# Nanobody mutations against a Chloroflexota N-acetyltransferase domain-containing protein

Target sequence: MTRIQYTETDQQGLDLIGALWQKLNEHHKVRSQQFESHYDKMTFEMRKEELLDKSEKGTMRIDLARDVNTGKLVGYCVSTVSRDRQGEIESIYIETDYRRSGIGDSFMKRALRWMDDLSVTKIKLEVGVGNEEVFAFYKLYDFYPRSTILWQVETREADKTG

Starting nanobody, numbered sequentially along its chain: QVQLQESGGGLVQPGGSLRLSCAASGSFDLGFSMGWYRQDPGKGRELVALIYDGEDTYYAGSVKGRFTISRDNAKNTVYLEMSSLKPEDTAVYYCNAGVFGENNRAAAFWGQGTQVTVSS

This is the structural model for those sequences.
């Protein structure tokens, strides 16, 4: 039986997710179709700066999942709450071999409980193109697509002639 | 109580190599991560590399392919093998240990720092 220990930290522990974040970023790159270049340019340092900017304007919670038997860090969830009490689940990653162990549900319940304790009522998350299979998971917590953001591919010099 | 002691810093020419060591002492089993940060004067500390329980590693983009982090659990020591050093690698390098603290909260310990200077 796999035993999972959950640990909470704040933005001071953000560096701890670096290795797992790189795996998540590679997953997104492979599945992103026209936007592989975008994910190739993304570094953990850049993402960390974005998240720290959000925490200066609000607060951050990081949940970590560790396999008790091996000591391995096998998942994380980063959540933020803005000064205007808007919540966001910024990033979730779980190692492939540990999916179907209830870790995703535990992360969501912890994040949503934290936001409820802070009286947050507006909560969002983003799903990258190519990763839409997770909609069924997030639907369990009443998340539904509301809008879609489209980006122009970064070859705009060619576009200026059309 | 955890104490971290760095060694191995010094002056090296561009393209050279150094090996930093960080010996941990006190009451802990190396924790769930150890790593190296560096700091330029007047700036915050920058993460360079981490090594976790369970063998995963992380490297900052600026050092990936040039630096290698490793640990020796028998000696409670983490190493940073630095090669192809550049002037921009000049900094004070700090050892860091992340441990599980009380009440399921992470805690961090820091060494005193060791100077690395890469002169052109």
């Amino acid at each position: 039986m796999t035993r999972i220990q959950y640990t909470e930290t704040d933005q001071q522990g953000l560096d701890l997710i670096g290795a797992l974040w790189q795996k998540l970023n590679e997953h997104h790159k492979v599945r992103s179709q026209q936007f592989e270049s975008h994910y190739d340019k993304m570094t953990f340092e850049m993402r960390k700066e974005e998240l720290l900017d959000k925490s200066e304007k609000g607060t951050m919670r990081i949940d970590l999942a560790r396999d008790v038997n091996t000591g391995k860090l096998v998942g994380y969830c980063v959540s933020t709450v803005s000064r205007d009490r808007q919540g966001e689940i910024e990033s979730i990653y779980i190692e492939t071999d540990y999916r179907r162990s209830g870790i995703g549900d535990s992360f969501m319940k912890r994040a949503l409980r934290w936001m409820d304790d802070l009286s947050v009522t507006k909560i969002k998350l983003e799903v990258g193109v190519g990763n839409e299979e997770v909609f069924a998971f997030y639907k369990l917590y009443d998340f539904y697509p509301r809008s879609t953001i489209l980006w122009q591919v970064e070859t705009r010099e060619a576009d200026k002639t059309g | 109580q955890v104490q971290l002691q760095e060694s191995g810093g010094g002056l090296v020419q561009p393209g050279g190599s150094l090996r930093l060591s960080c010996a941990a002492s006190g009451s802990f089993d190396l924790g769930f991560s150890m790593g190296w940060y560096r700091q330029d004067p007047g700036k915050g500390r920058e993460l360079v590399a981490l090594i976790y329980d369970g063998e995963d590693t992380y490297y900052a983009g600026s050092v990936k392919g040039r630096f290698t982090i490793s640990r020796d659990n028998a000696k409670n020591t983490v190493y940073l093998e630095m090669s192809s050093l550049k002037p921009e690698d000049t900094a004070v390098y700090y050892c860091n240990a992340g441990v599980f603290g009380e009440n399921n909260r992470a805690a961090a310990f820091w060494g005193q720092g060791t100077q690395v200077t890469v002169s052109s």

All structures and effects on binding here are computed, and none has been tested experimentally.

## CDR3 and CDR2 at the target's helix

Problem: Is the binder mutation p.Gly98Tyr, in CDR3, a predicted improvement or a regression from the starting design?

Solution: A large improvement, and this candidate becomes the current lead. Glycine makes no steady contact, whereas tyrosine hydrogen-bonds to the backbone of target Gln12 and packs against Gln12, Gly13 and Leu16. Its ring probably covers previously unused surface where a loop meets the helix. Binder Phe32 and Phe100 also gain packing.

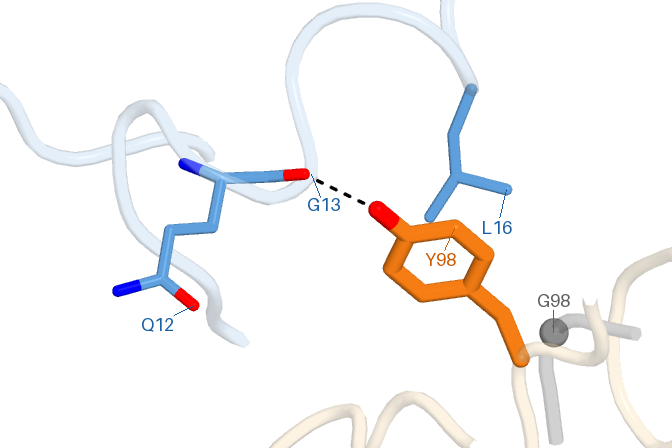
Binder p.Gly98Tyr beside target Gln12, Gly13 and Leu16, with the old side chain gray, the new one orange and target residues blue. Here and below, any dashes link polar atoms that lie close in one sampled model; the discussion ignores those that don't recur across predictions.

Problem: Do p.Tyr52Ala and p.Tyr59Ser, both in CDR2, make a better or a worse predicted binder?

Solution: A worse one, so the current lead stays. Binder Tyr52 hydrogen-bonds to the backbone of target Leu16 and Ala19 and packs against both and Leu73, while Tyr59 only grazes target Glu45. Neither replacement holds a steady contact. Losing Tyr52 is the likelier cause, though the pair does not isolate it.

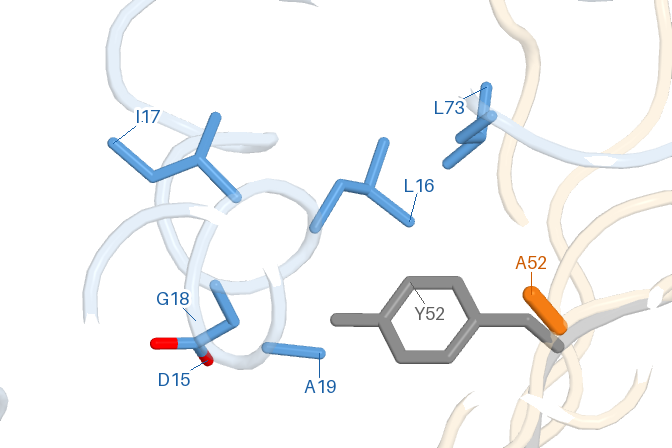
Binder p.Tyr52Ala near target Leu16, Ala19 and Leu73.

## CDR1 and the target's strands

Problem: Compared with the current lead, does p.Phe32Tyr improve predicted binding?

Solution: No, it is on a par and is not kept. Either ring packs against target Thr7, Leu64, Arg66 and Leu73. Tyrosine adds a hydrogen bond to Thr7 and contact with Leu16, but the cost of stripping water from its hydroxyl may cancel the gain.

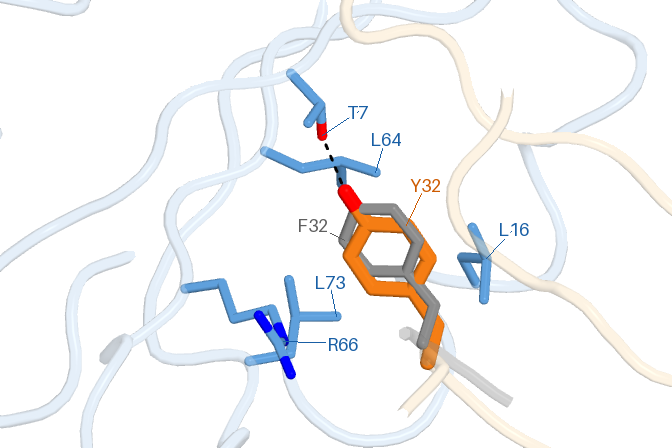
Binder p.Phe32Tyr among target Thr7, Leu16, Leu64, Arg66 and Leu73.

Problem: Which word fits the modelled binding of p.Asp29Phe, stronger or weaker?

Solution: Neither; it is about equal, and the current lead stands. Neither side chain steadily touches the target, so the new ring apparently has nothing to pack against.

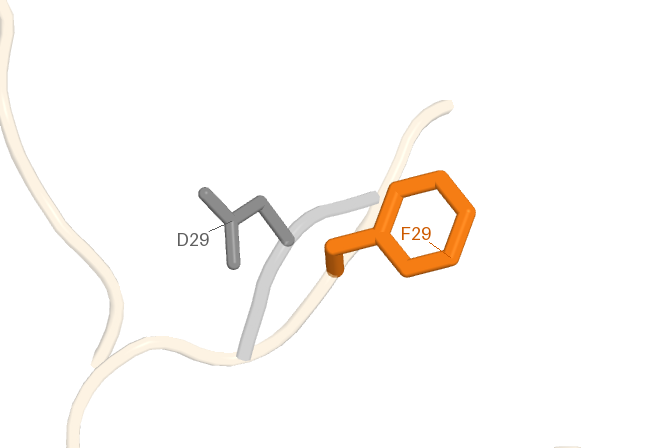
Binder p.Asp29Phe, with no target residue close enough to draw.

## The CDR2 face and its neighboring loops

Problem: Is p.Tyr58Val, in CDR2, an improvement or a regression in predicted binding?

Solution: A regression, so it is dropped. Binder Tyr58 lies across target Gly18, Ala19, Gln22 and Phe44 and hydrogen-bonds to Glu45. Valine reaches only Ala19, and binder Tyr52 loses its bond to that residue's backbone. A small hydrophobic group seems unable to span this helical surface.

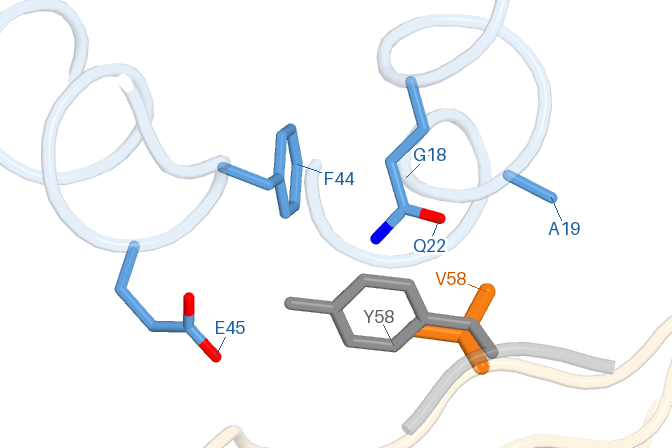
Binder p.Tyr58Val facing target Gly18, Ala19, Gln22, Phe44 and Glu45.

Problem: Do p.Asp53Ser in CDR2 and p.Arg105Gln in CDR3 yield a better or a worse predicted binder?

Solution: Neither; the candidate is comparable and is set aside. The salt bridges from binder Asp53 to target Arg66 and from binder Arg105 to target Glu8 both disappear, leaving only glancing contacts. Water competes for charged groups, which may explain why these bridges seem dispensable.

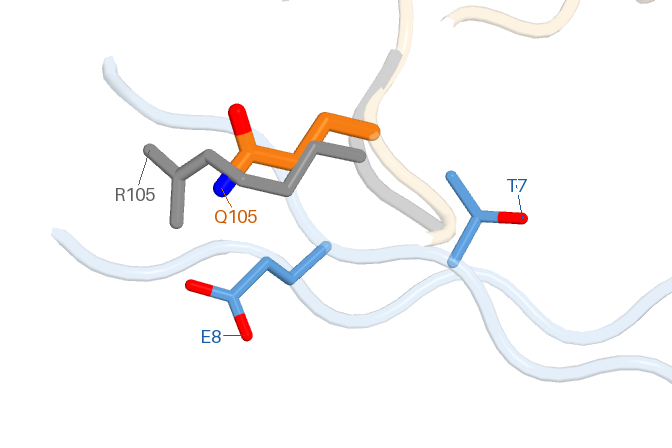
Binder p.Arg105Gln beside target Thr7 and Glu8.

Problem: Does combining p.Tyr52Ala with p.Tyr98Leu improve predicted binding?

Solution: No, it declines sharply, and the current lead stays. The candidate cannot be placed on the target with confidence, so its contacts are unknown. Removing both tyrosines that flank target Leu16 plausibly leaves too little to anchor it, but their shares cannot be separated.

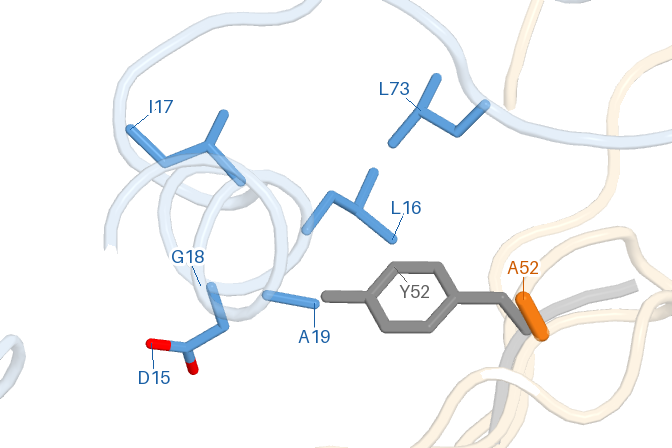
Binder p.Tyr52Ala, laid onto the earlier design's pose, near target Leu16, Ala19 and Leu73.

Problem: Is the modelled binding of p.Tyr58Pro stronger or weaker?

Solution: Much weaker, and it is discarded. Proline keeps none of the tyrosine's contacts, and binder Tyr52 again loses its bond to target Ala19. Beyond lacking reach, proline may distort the binder's backbone.

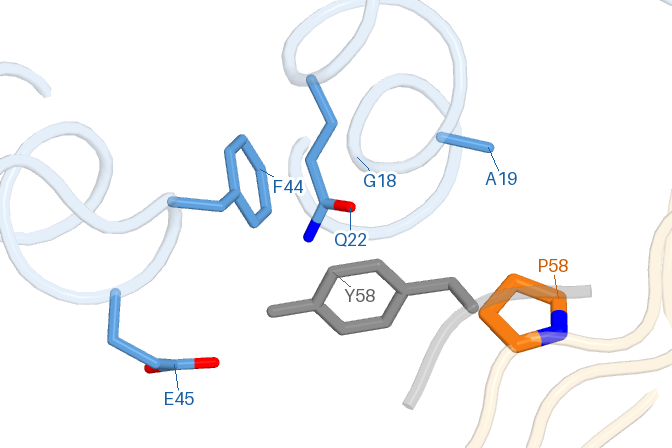
Binder p.Tyr58Pro facing target Gly18, Ala19, Gln22, Phe44 and Glu45.

Problem: Are p.Asp53Glu and p.Tyr59Trp together a predicted improvement or a regression?

Solution: Neither; they perform on par and are not carried forward. Glutamate preserves the salt bridge to target Arg66 and the packing against Gly71. Tryptophan finds no steady partner, so its extra bulk appears to go unused.

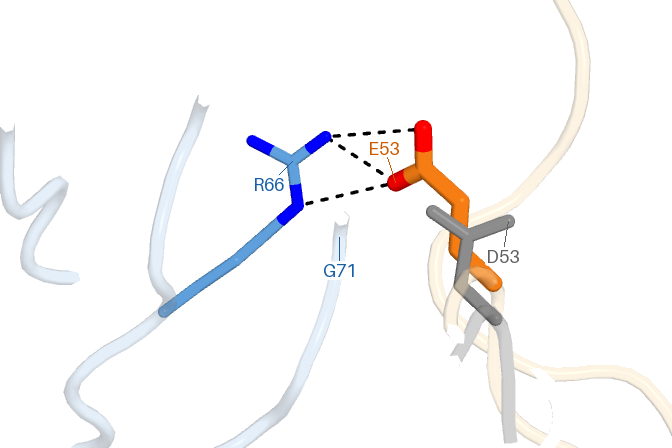
Binder p.Asp53Glu beside target Arg66 and Gly71.

Problem: Does p.Gly31Ser, in CDR1, make a better or a worse predicted binder?

Solution: Neither; it stays comparable, and the current lead is unchanged. Neither glycine nor serine holds a steady target contact, which fits the neutral result.

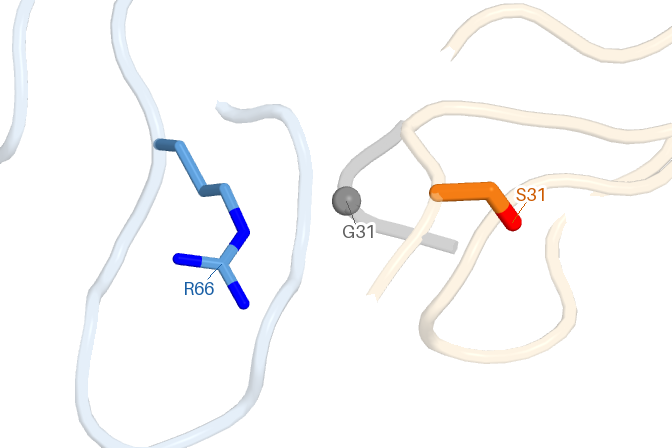
Binder p.Gly31Ser near target Arg66.

## Contacts along the target's strand and helix

Problem: Does pairing p.Tyr52Thr with p.Phe100Leu, in CDR3, improve predicted binding?

Solution: No, it falls steeply, and the pair is dropped. Threonine merely brushes target Leu73, giving up the tyrosine's packing and hydrogen bonds along the helix. Binder Phe100 packs against target Gln5, Thr7 and Arg66, whereas leucine retains only Thr7. This candidate alone cannot apportion the loss.

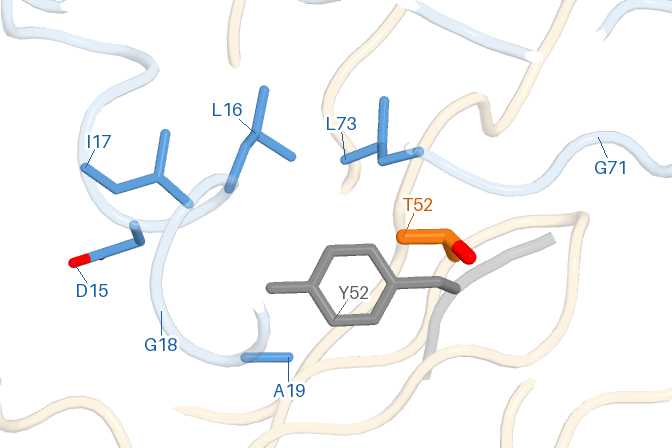
Binder p.Tyr52Thr near target Leu16, Ala19, Gly71 and Leu73.

Problem: With p.Phe100Leu alone, is modelled binding stronger or weaker?

Solution: Stronger, and this becomes the current lead. Leucine only grazes target Gln5 and Thr7, but binder Asn104 gains a hydrogen bond to the backbone of target Tyr6. The smaller side chain may let CDR3 settle against the strand, despite some lost packing by binder Phe32 and Tyr98. The result also implicates p.Tyr52Thr in the preceding loss.

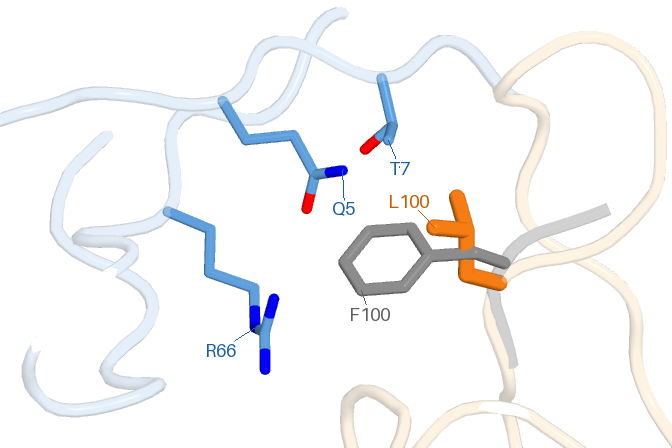
Binder p.Phe100Leu beside target Gln5, Thr7 and Arg66.

Problem: Is p.Tyr58Asn a predicted improvement or a regression over the current lead?

Solution: A large regression, so it is not kept. Asparagine just skims target Asp15, Gly18 and Ala19, without the bond to Glu45, and binder Tyr52 loses its hold on Ala19. Like valine and proline, it is probably too short to replace the ring.

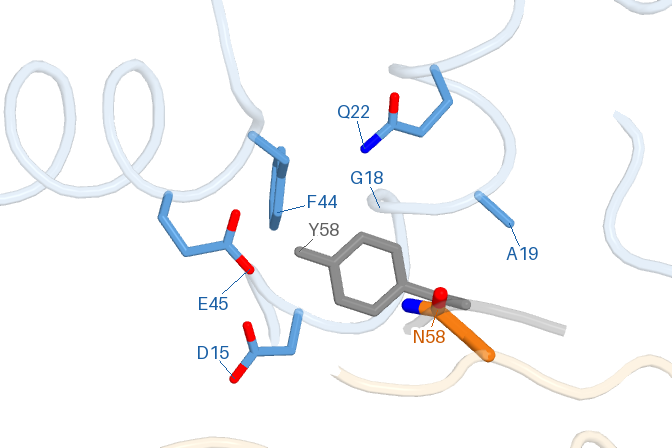
Binder p.Tyr58Asn near target Asp15, Gly18, Ala19, Gln22, Phe44 and Glu45.

Problem: Does p.Tyr98Glu give a better or a worse predicted binder?

Solution: A worse one, and the current lead stays. Glutamate still touches target Leu16 but loses the bond to Gln12 and the packing on Gly13. Binder Asn104 also loses its bond to target Tyr6. A charged group likely suits this partly nonpolar patch poorly.

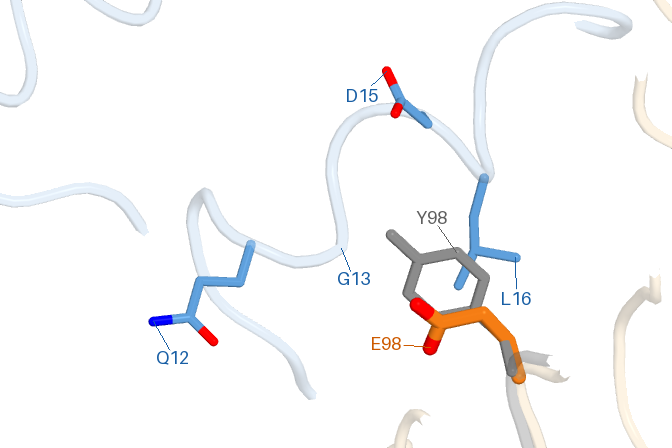
Binder p.Tyr98Glu beside target Gln12, Gly13, Asp15 and Leu16.

Problem: Do p.Tyr52Glu and p.Tyr58Asn together improve predicted binding?

Solution: No, it declines greatly, and both are discarded. Binder Glu52 trades the helix contacts for a salt bridge to target Arg66, while binder Asp53 loses its own bridge there. Binder Asn58 makes only faint contacts. Since p.Tyr58Asn is already very costly alone, the glutamate's share is unclear.

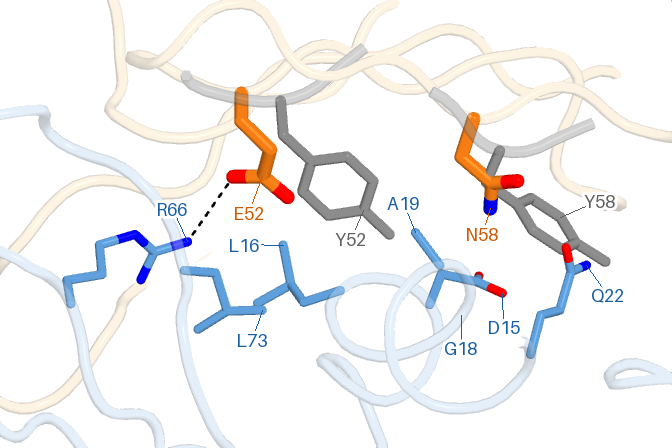
Binder p.Tyr52Glu and p.Tyr58Asn near target Leu16, Gly18, Ala19, Gln22 and Arg66.

Problem: Is the modelled binding of p.Tyr98Arg stronger or weaker?

Solution: Much weaker, so the current lead stands. Arginine keeps the bond to target Gln12 and the contact with Leu16 but leaves Gly13. Binder Tyr52 shifts its backbone bonding from target Leu16 toward Asp15 and Gly18 and loses Leu73. With either charge faring poorly, the neutral, flat ring seems to matter more than the hydrogen bond alone.

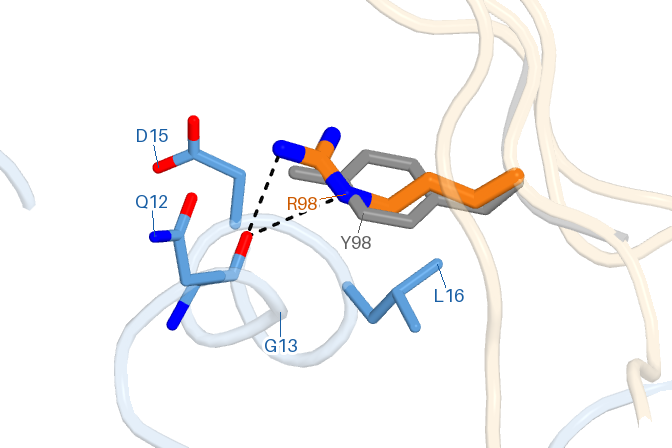
Binder p.Tyr98Arg beside target Gln12, Gly13, Asp15 and Leu16.

Problem: Are p.Gly31Lys in CDR1 and p.Ala106Val in CDR3 a predicted improvement or a regression?

Solution: An improvement, and both join the current lead. Valine keeps alanine's backbone-to-backbone hydrogen bond with target Glu8 and adds packing against Thr9 and Leu16. Glycine at binder position 31 barely reaches target Arg66, and lysine has no steady contact. Valine is the likelier contributor, although neither mutation is tried alone.

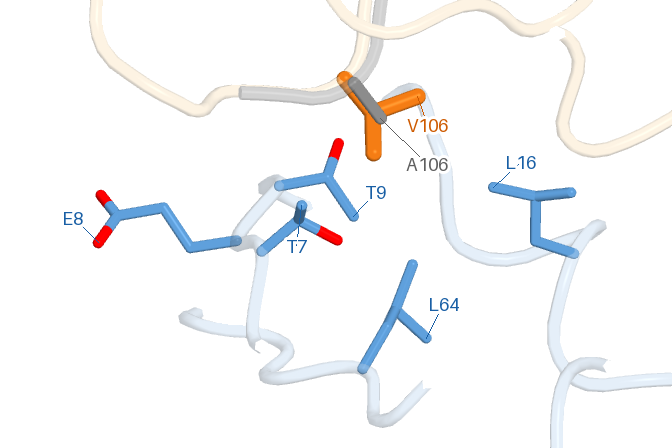
Binder p.Ala106Val among target Thr7, Glu8, Thr9, Leu16 and Leu64.

## What this target wants from a binder

The best design carries p.Gly31Lys, p.Gly98Tyr, p.Phe100Leu and p.Ala106Val. It has a confidently modelled interface and is predicted to bind far better than the start.

Its sequence: QVQLQESGGGLVQPGGSLRLSCAASGSFDLKFSMGWYRQDPGKGRELVALIYDGEDTYYAGSVKGRFTISRDNAKNTVYLEMSSLKPEDTAVYYCNAYVLGENNRVAAFWGQGTQVTVSS

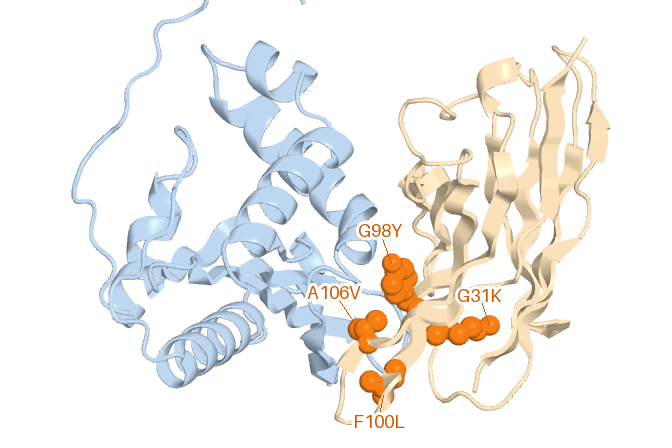
The final complex, with the target pale blue, the binder pale orange and side chains that differ from the start as orange spheres.

The predictions favor tyrosine at binder positions 52, 58 and 98, where broad rings cover the target's surface around Leu16 and Ala19 and also form hydrogen bonds. Binder position 32 accepts phenylalanine or tyrosine. Along the target's Tyr6 to Thr9 strand, they favor leucine over phenylalanine at binder position 100 and probably valine at 106, with the CDR3 backbone bonded to target Glu8. Binder Tyr37, Leu47 and Leu50 meet target Asp15, and binder Asp56 pairs with target Lys23, but none of these is varied.

The predictions argue against shrinking binder Tyr52 or Tyr58 and against placing a charge at 98. They show little to gain from bulk at binder positions 29 or 59, and little reliance on the salt bridges from 53 and 105.